Client: The target is a bacterial toxin.

Target sequence: MEIGPTALKRKWTRDDILHALEHRHIDYGIEDDDPPRTWVFGFARDLTLLELLILHDTPGGRVIHCMKARPKELEKALRARGRR

Starting binder: SNPAAADLSRRERRRIRRVLERMLAALERALRRLERDPNYVDHVAAQPGNVDTILVVLDRTSLQTPAVRRVRRRARRLKRRLKRGIRRARRALA

Predicted complex (target, then binder):
Amino acid sequence: MEIGPTALKRKWTRDDILHALEHRHIDYGIEDDDPPRTWVFGFARDLTLLELLILHDTPGGRVIHCMKARPKELEKALRARGRR
Amino acid sequence: SNPAAADLSRRERRRIRRVLERMLAALERALRRLERDPNYVDHVAAQPGNVDTILVVLDRTSLQTPAVRRVRRRARRLKRRLKRGIRRARRALA
Repeated sequence: MEIGPTALKRKWTRDDILHALEHRHIDYGIEDDDPPRTWVFGFARDLTLLELLILHDTPGGRVIHCMKARPKELEKALRARGRR
Repeated sequence: SNPAAADLSRRERRRIRRVLERMLAALERALRRLERDPNYVDHVAAQPGNVDTILVVLDRTSLQTPAVRRVRRRARRLKRRLKRGIRRARRALA
């Protein structure tokens, strides 16, 4: 998994992002986008809930966004997951 | 009111609740670790805010089943316990 510079604009390090990917609670893919995207919600090492966006423009994907999870985005992901 | 909540199936509501319960369980484990080791405080200092995120999601879904009310009460209790645990840990390290 590649981590792009746009995901490192805040205080969250590469290790925090990798931790959130390993300890994710929700993922929710957007297959209709070109390239496709995945939202991930998981914990940083200090247990802050993060929202991540993965862009699938490479075989392993790239994390292009990382910040403290916004409630509205988490709700969207929870509703999308529940509808599957 | 939240008309989107009226559209959710019983299965969808259960899945959302279970995700929120897993998030709360992780934070409860962090609190137990903090209670044993005050040096863990910096790892949990932001967690009352994460409980607030869970509470906002619960409010936005407007799900008022007994199971959801139990999750909301659990989250509110956890927020209070986290705040107390952080204060106790900081005093112990002072």

Consultant: All structures and outcomes here are computed predictions, with no binding measured.

Client: Could R15F give the binder a tighter hold on the target?

Consultant: Yes, a far tighter predicted hold. In the binder's second helix, R15 touches target G82 and hydrogen-bonds to the R84 backbone. F15 gives up that bond but rests against target I26, R81 and G82, suggesting that this patch suits a nonpolar ring. Binder D7 also gains a salt bridge to target R79. This becomes the current lead.

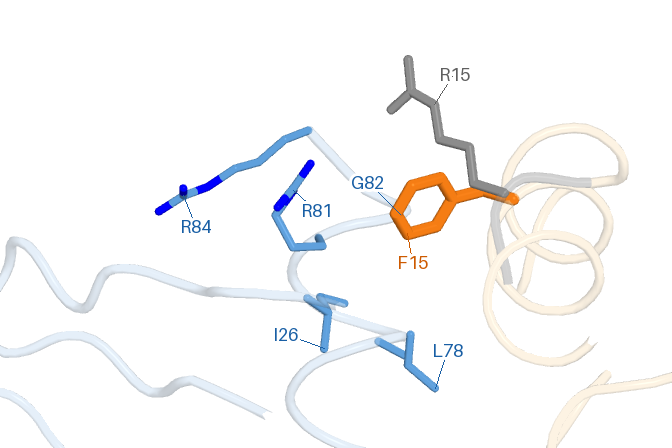
R15F, with the old side chain gray, the new one orange, and target I26, L78, R81, G82 and R84 blue. Throughout, dashed lines are the polar contacts of just the one model drawn; the text counts only contacts that most of the models share.

Client: I only have budget for variants that improve binding. Does E12Q qualify?

Consultant: It doesn't; predicted binding drops sharply. Both side chains touch target G82 and R83, but binder A4, D7 and I16 lose contact with target R79. Those indirect losses may explain the drop.

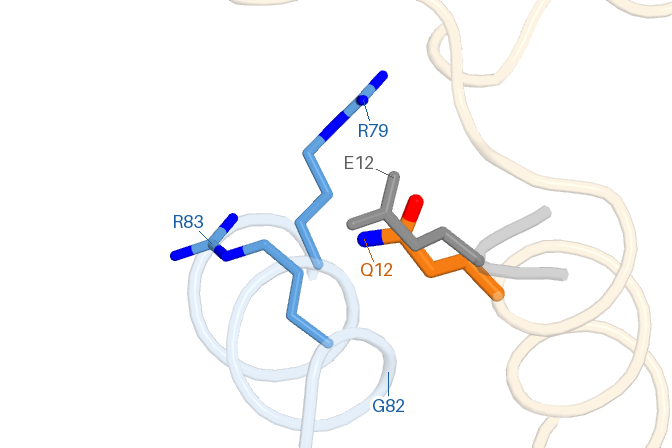
E12Q beside target R79, G82 and R83.

Client: Does V57L give better affinity than the current lead has?

Consultant: No, much poorer predicted affinity. In the binder's third helix, V57 fits against target P71, L74 and E75. Leucine trades P71 for L78, and some second-helix contacts disappear, so its extra length may disturb how the helices sit.

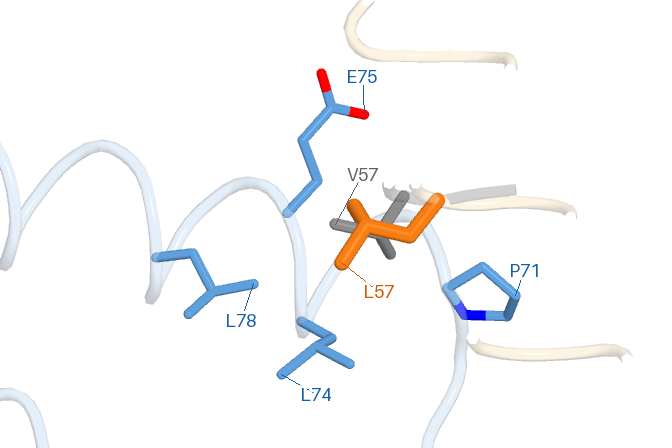
V57L with target P71, L74, E75 and L78.

Client: Is the R11I+V57Y variant a stronger binder?

Consultant: No, it's predicted to be far weaker, with no reliable placement on the target. In the current lead, R11 hydrogen-bonds to the backbone of target G82. Tyrosine may crowd valine's spot by target P71, though either substitution could be responsible.

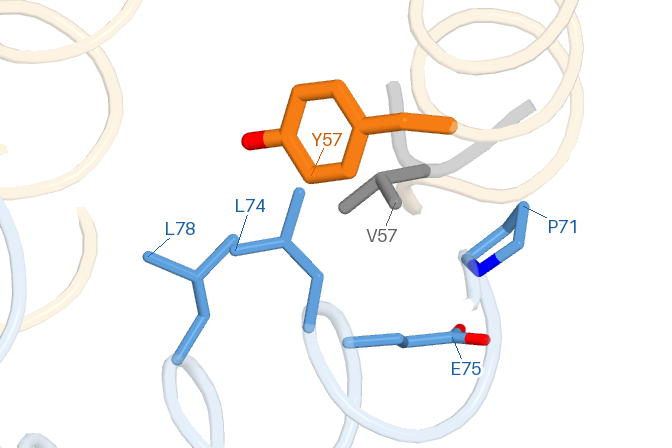
V57Y with target P71, L74, E75 and L78.

Client: Could R22Y tighten the hold?

Consultant: No, the modelled hold is looser. Binder R22 hydrogen-bonds to the backbone of target H25, whereas tyrosine only leans against that residue. Packing apparently doesn't make up for the bond.

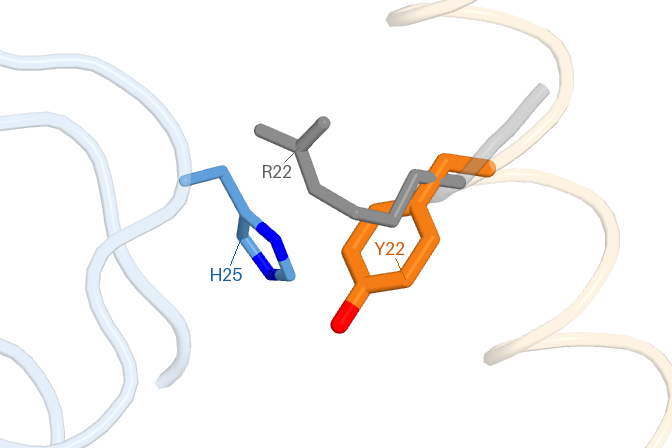
R22Y beside target H25.

Client: Does F15E+V57L earn a place in my budget?

Consultant: It doesn't; computed binding falls steeply, and no dependable complex emerges. Glutamate puts a charge where the binder's ring meets target I26, which is probably unfavorable, but V57L is already damaging alone.

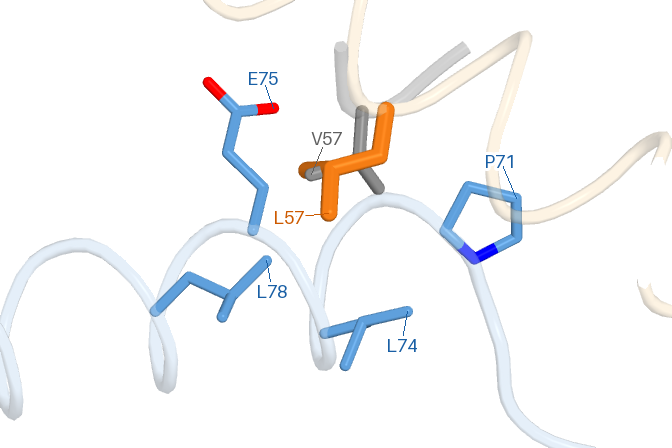
V57L near target P71, L74, E75 and L78.

Client: Does A46G+N50T beat the current lead on affinity?

Consultant: Yes, far better predicted affinity. In the third helix, A46 only grazes target T48, while G46 forms a backbone-to-backbone hydrogen bond with target D46. T50 keeps asparagine's bonds to the backbone of target L47 and L49 and adds packing against F43. Glycine's flexibility and threonine's methyl group may both help, but their contributions can't be separated. Both join the current lead.

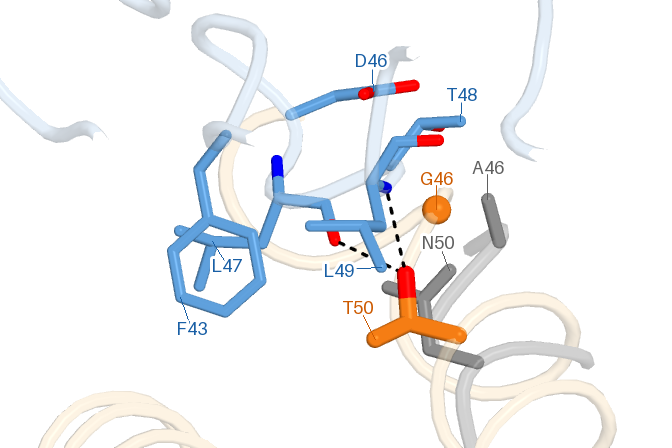
A46G+N50T with target F43, D46, L47, T48 and L49.

Client: Is L27W+A30M a stronger binder?

Consultant: No, it's expected to be much weaker, and its position is uncertain. Binder L27 nestles against target F43 and L47, while A30 just reaches L47. Enlarging both may overfill that space.

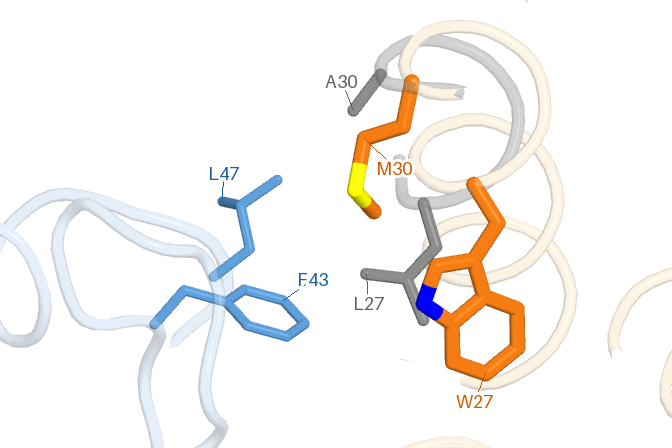
L27W+A30M beside target F43 and L47.

Client: Could F15L+R22I grip the target more tightly?

Consultant: No, the predicted grip is far looser, and the binder sits differently. Its residue 15 leaves the patch around target I26 for P71, L74 and E75. Its residue 22 loses the bond to target H25 and meets I26 and R81 instead. The original pair may help set the orientation.

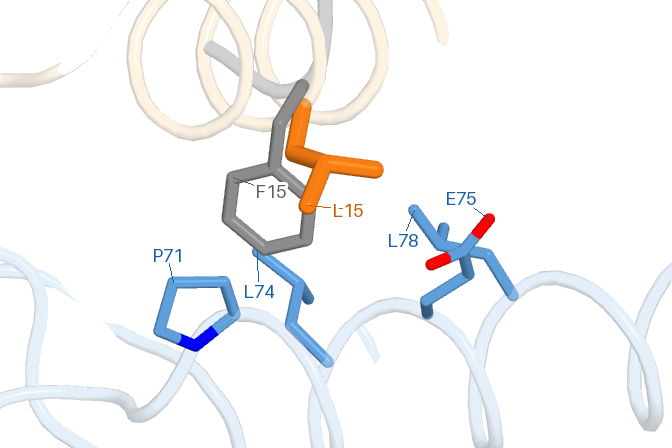
F15L, with the old binder laid onto the new pose, near target P71, L74, E75 and L78.

Client: Does H43K qualify for the budget?

Consultant: It doesn't; predicted binding is flat. Histidine and lysine alike only skim target R45, D46 and L47, so there is probably little to gain or lose.

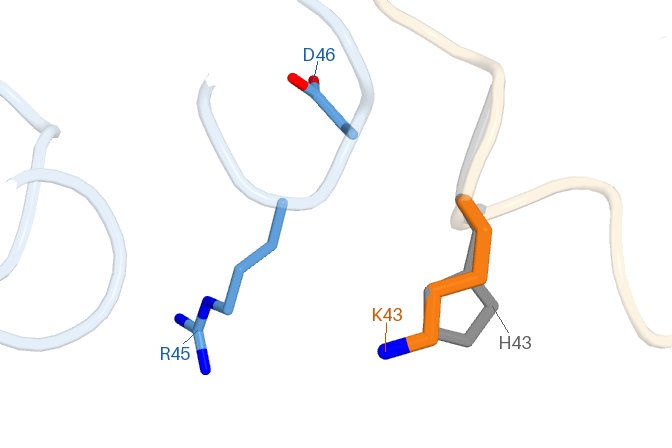
H43K beside target R45 and D46.

Client: Does L20R+T50Y improve on the current lead's affinity?

Consultant: No, computed affinity is much poorer, with no trustworthy binding arrangement. Binder L20 hardly reaches target L78, while T50 bonds to the target strand at L47 and L49. Tyrosine may be too bulky there, though arginine's charge could also hurt.

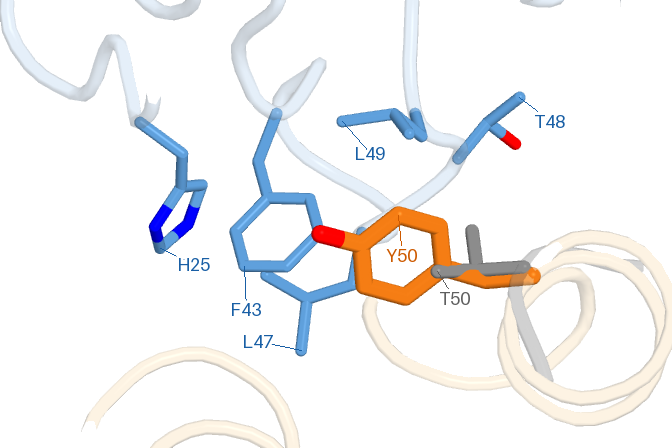
T50Y, laid onto the earlier design's pose, with target H25, F43, L47, T48 and L49.

Client: Is V44R a stronger binder?

Consultant: No, it's predicted to be far weaker and can't be placed reliably. Binder V44 only brushes target D46 and L47, so its contacts don't explain the loss. A long, charged side chain might disturb the binder's own packing.

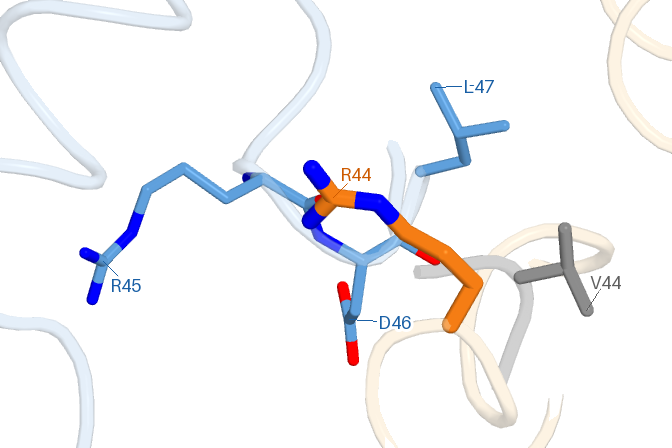
V44R, laid onto the earlier design's pose, with target R45, D46 and L47.

Client: Could V19E+A30S give a tighter hold?

Consultant: No, a looser predicted hold. E19 touches target L78 as valine does, and S30, like alanine, scarcely meets target L47. Binder R22 gains a bond to target H25, but F15 loses target I26 and L27 loses target F43. A charge beside this nonpolar patch is a plausible cause, though serine may contribute.

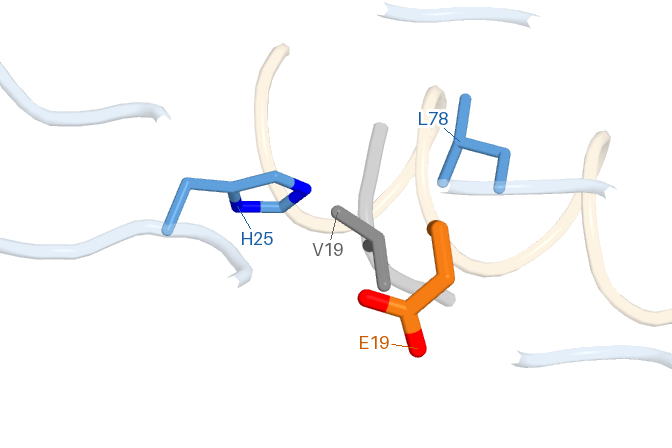
V19E with target H25 and L78.

Client: Is A25S+Q47A worth my budget?

Consultant: It is; predicted binding goes up. Binder position 25 has no consistent target contact either way. Q47 lies against target L47, whereas alanine only grazes D46 and L47. The contacts don't explain the gain, and neither substitution can take sole credit. Both enter the current lead.

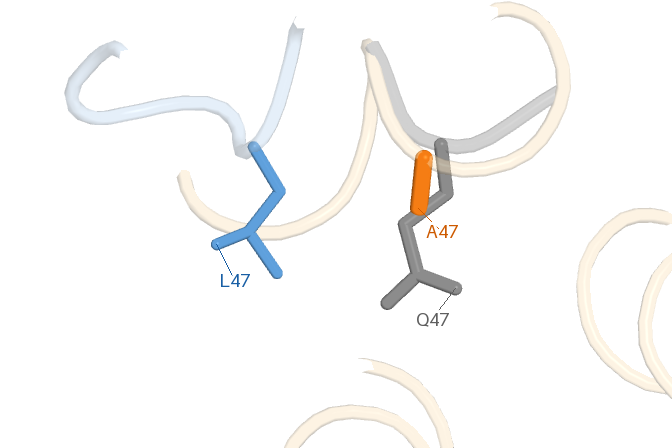
Q47A beside target L47.

Client: Does F15T+G46Y have better affinity than the current lead?

Consultant: No, poorer modelled affinity. Y46 keeps the backbone bond to target D46, rests against D46 and T48, and hydrogen-bonds to target K11. However, T15 loses the ring's contacts with target I26 and L78, which may outweigh those additions.

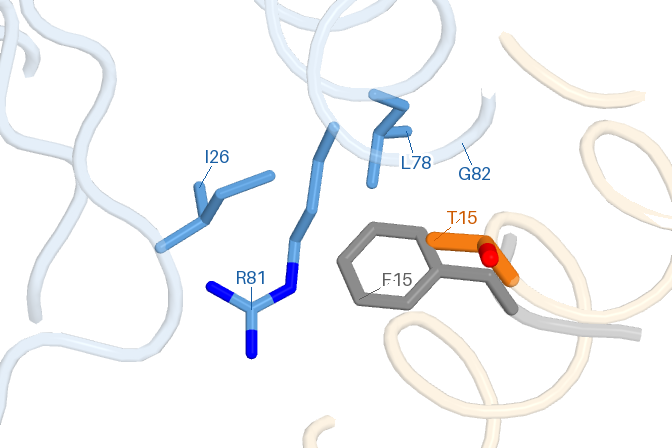
F15T with target I26, L78, R81 and G82.

Client: Is E12N+A45L a stronger binder?

Consultant: No, it's predicted to bind about as well, so the current lead stays. N12 keeps target G82, loses R83 and bonds to the R79 backbone, perhaps offsetting the contacts binder A4 and L8 lose with R79. Binder position 45 still hardly touches target D46. A negative charge at binder position 12 therefore seems dispensable here.

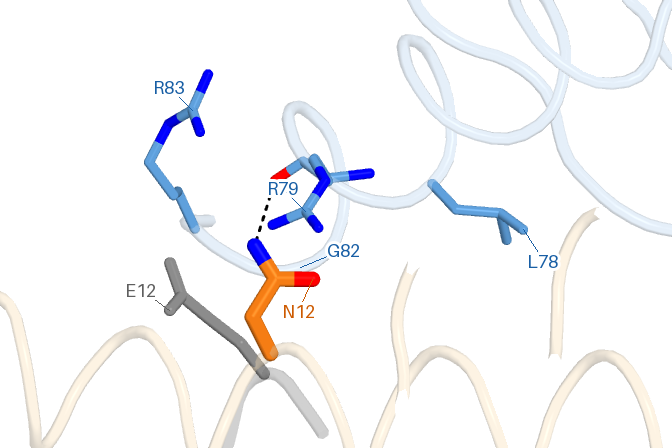
E12N with target L78, R79, G82 and R83.

Client: Which design comes out best overall?

Consultant: The one carrying R15F+A25S+A46G+Q47A+N50T. It is predicted to bind far better than the start, with a confidently modelled interface.

Final binder: SNPAAADLSRRERRFIRRVLERMLSALERALRRLERDPNYVDHVAGAPGTVDTILVVLDRTSLQTPAVRRVRRRARRLKRRLKRGIRRARRALA

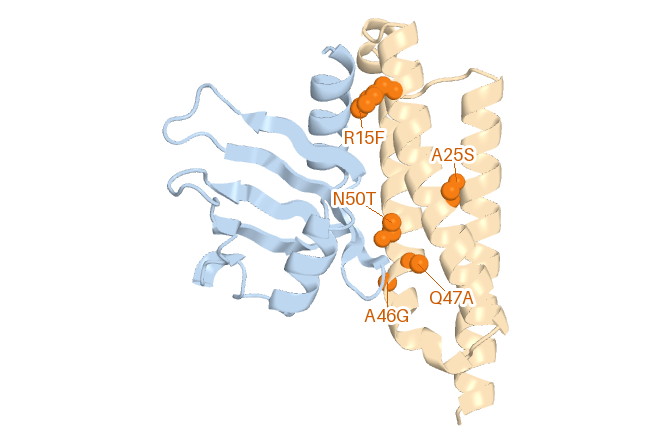
The final complex, with the target pale blue, the binder pale orange, and side chains that differ from the start as orange spheres.

Client: What does this target want from a binder?

Consultant: On the binder's second helix, the predictions favor phenylalanine at 15 against target I26, L78, R81 and G82, and arginine at 22 to bond with the backbone of target H25. Nonpolar side chains complete that face, with I16 and V19 on target L78, M23 on target L49, and L27 on target F43 and L47.

On the third helix, they favor glycine at 46 together with threonine at 50, both bonding to the target's backbone. Compact valine suits position 57, against target P71 and L74, while binder R60 forms a salt bridge with target E75. Alanine at 47 is favored when paired with serine at 25.

They disfavor larger side chains at binder position 57, glutamine at 12, tyrosine at 22 and arginine at 44. Paired substitutions also suggest, less certainly, avoiding bulk at 27, 30 and 50, charge at 19 and 20, and smaller replacements for F15.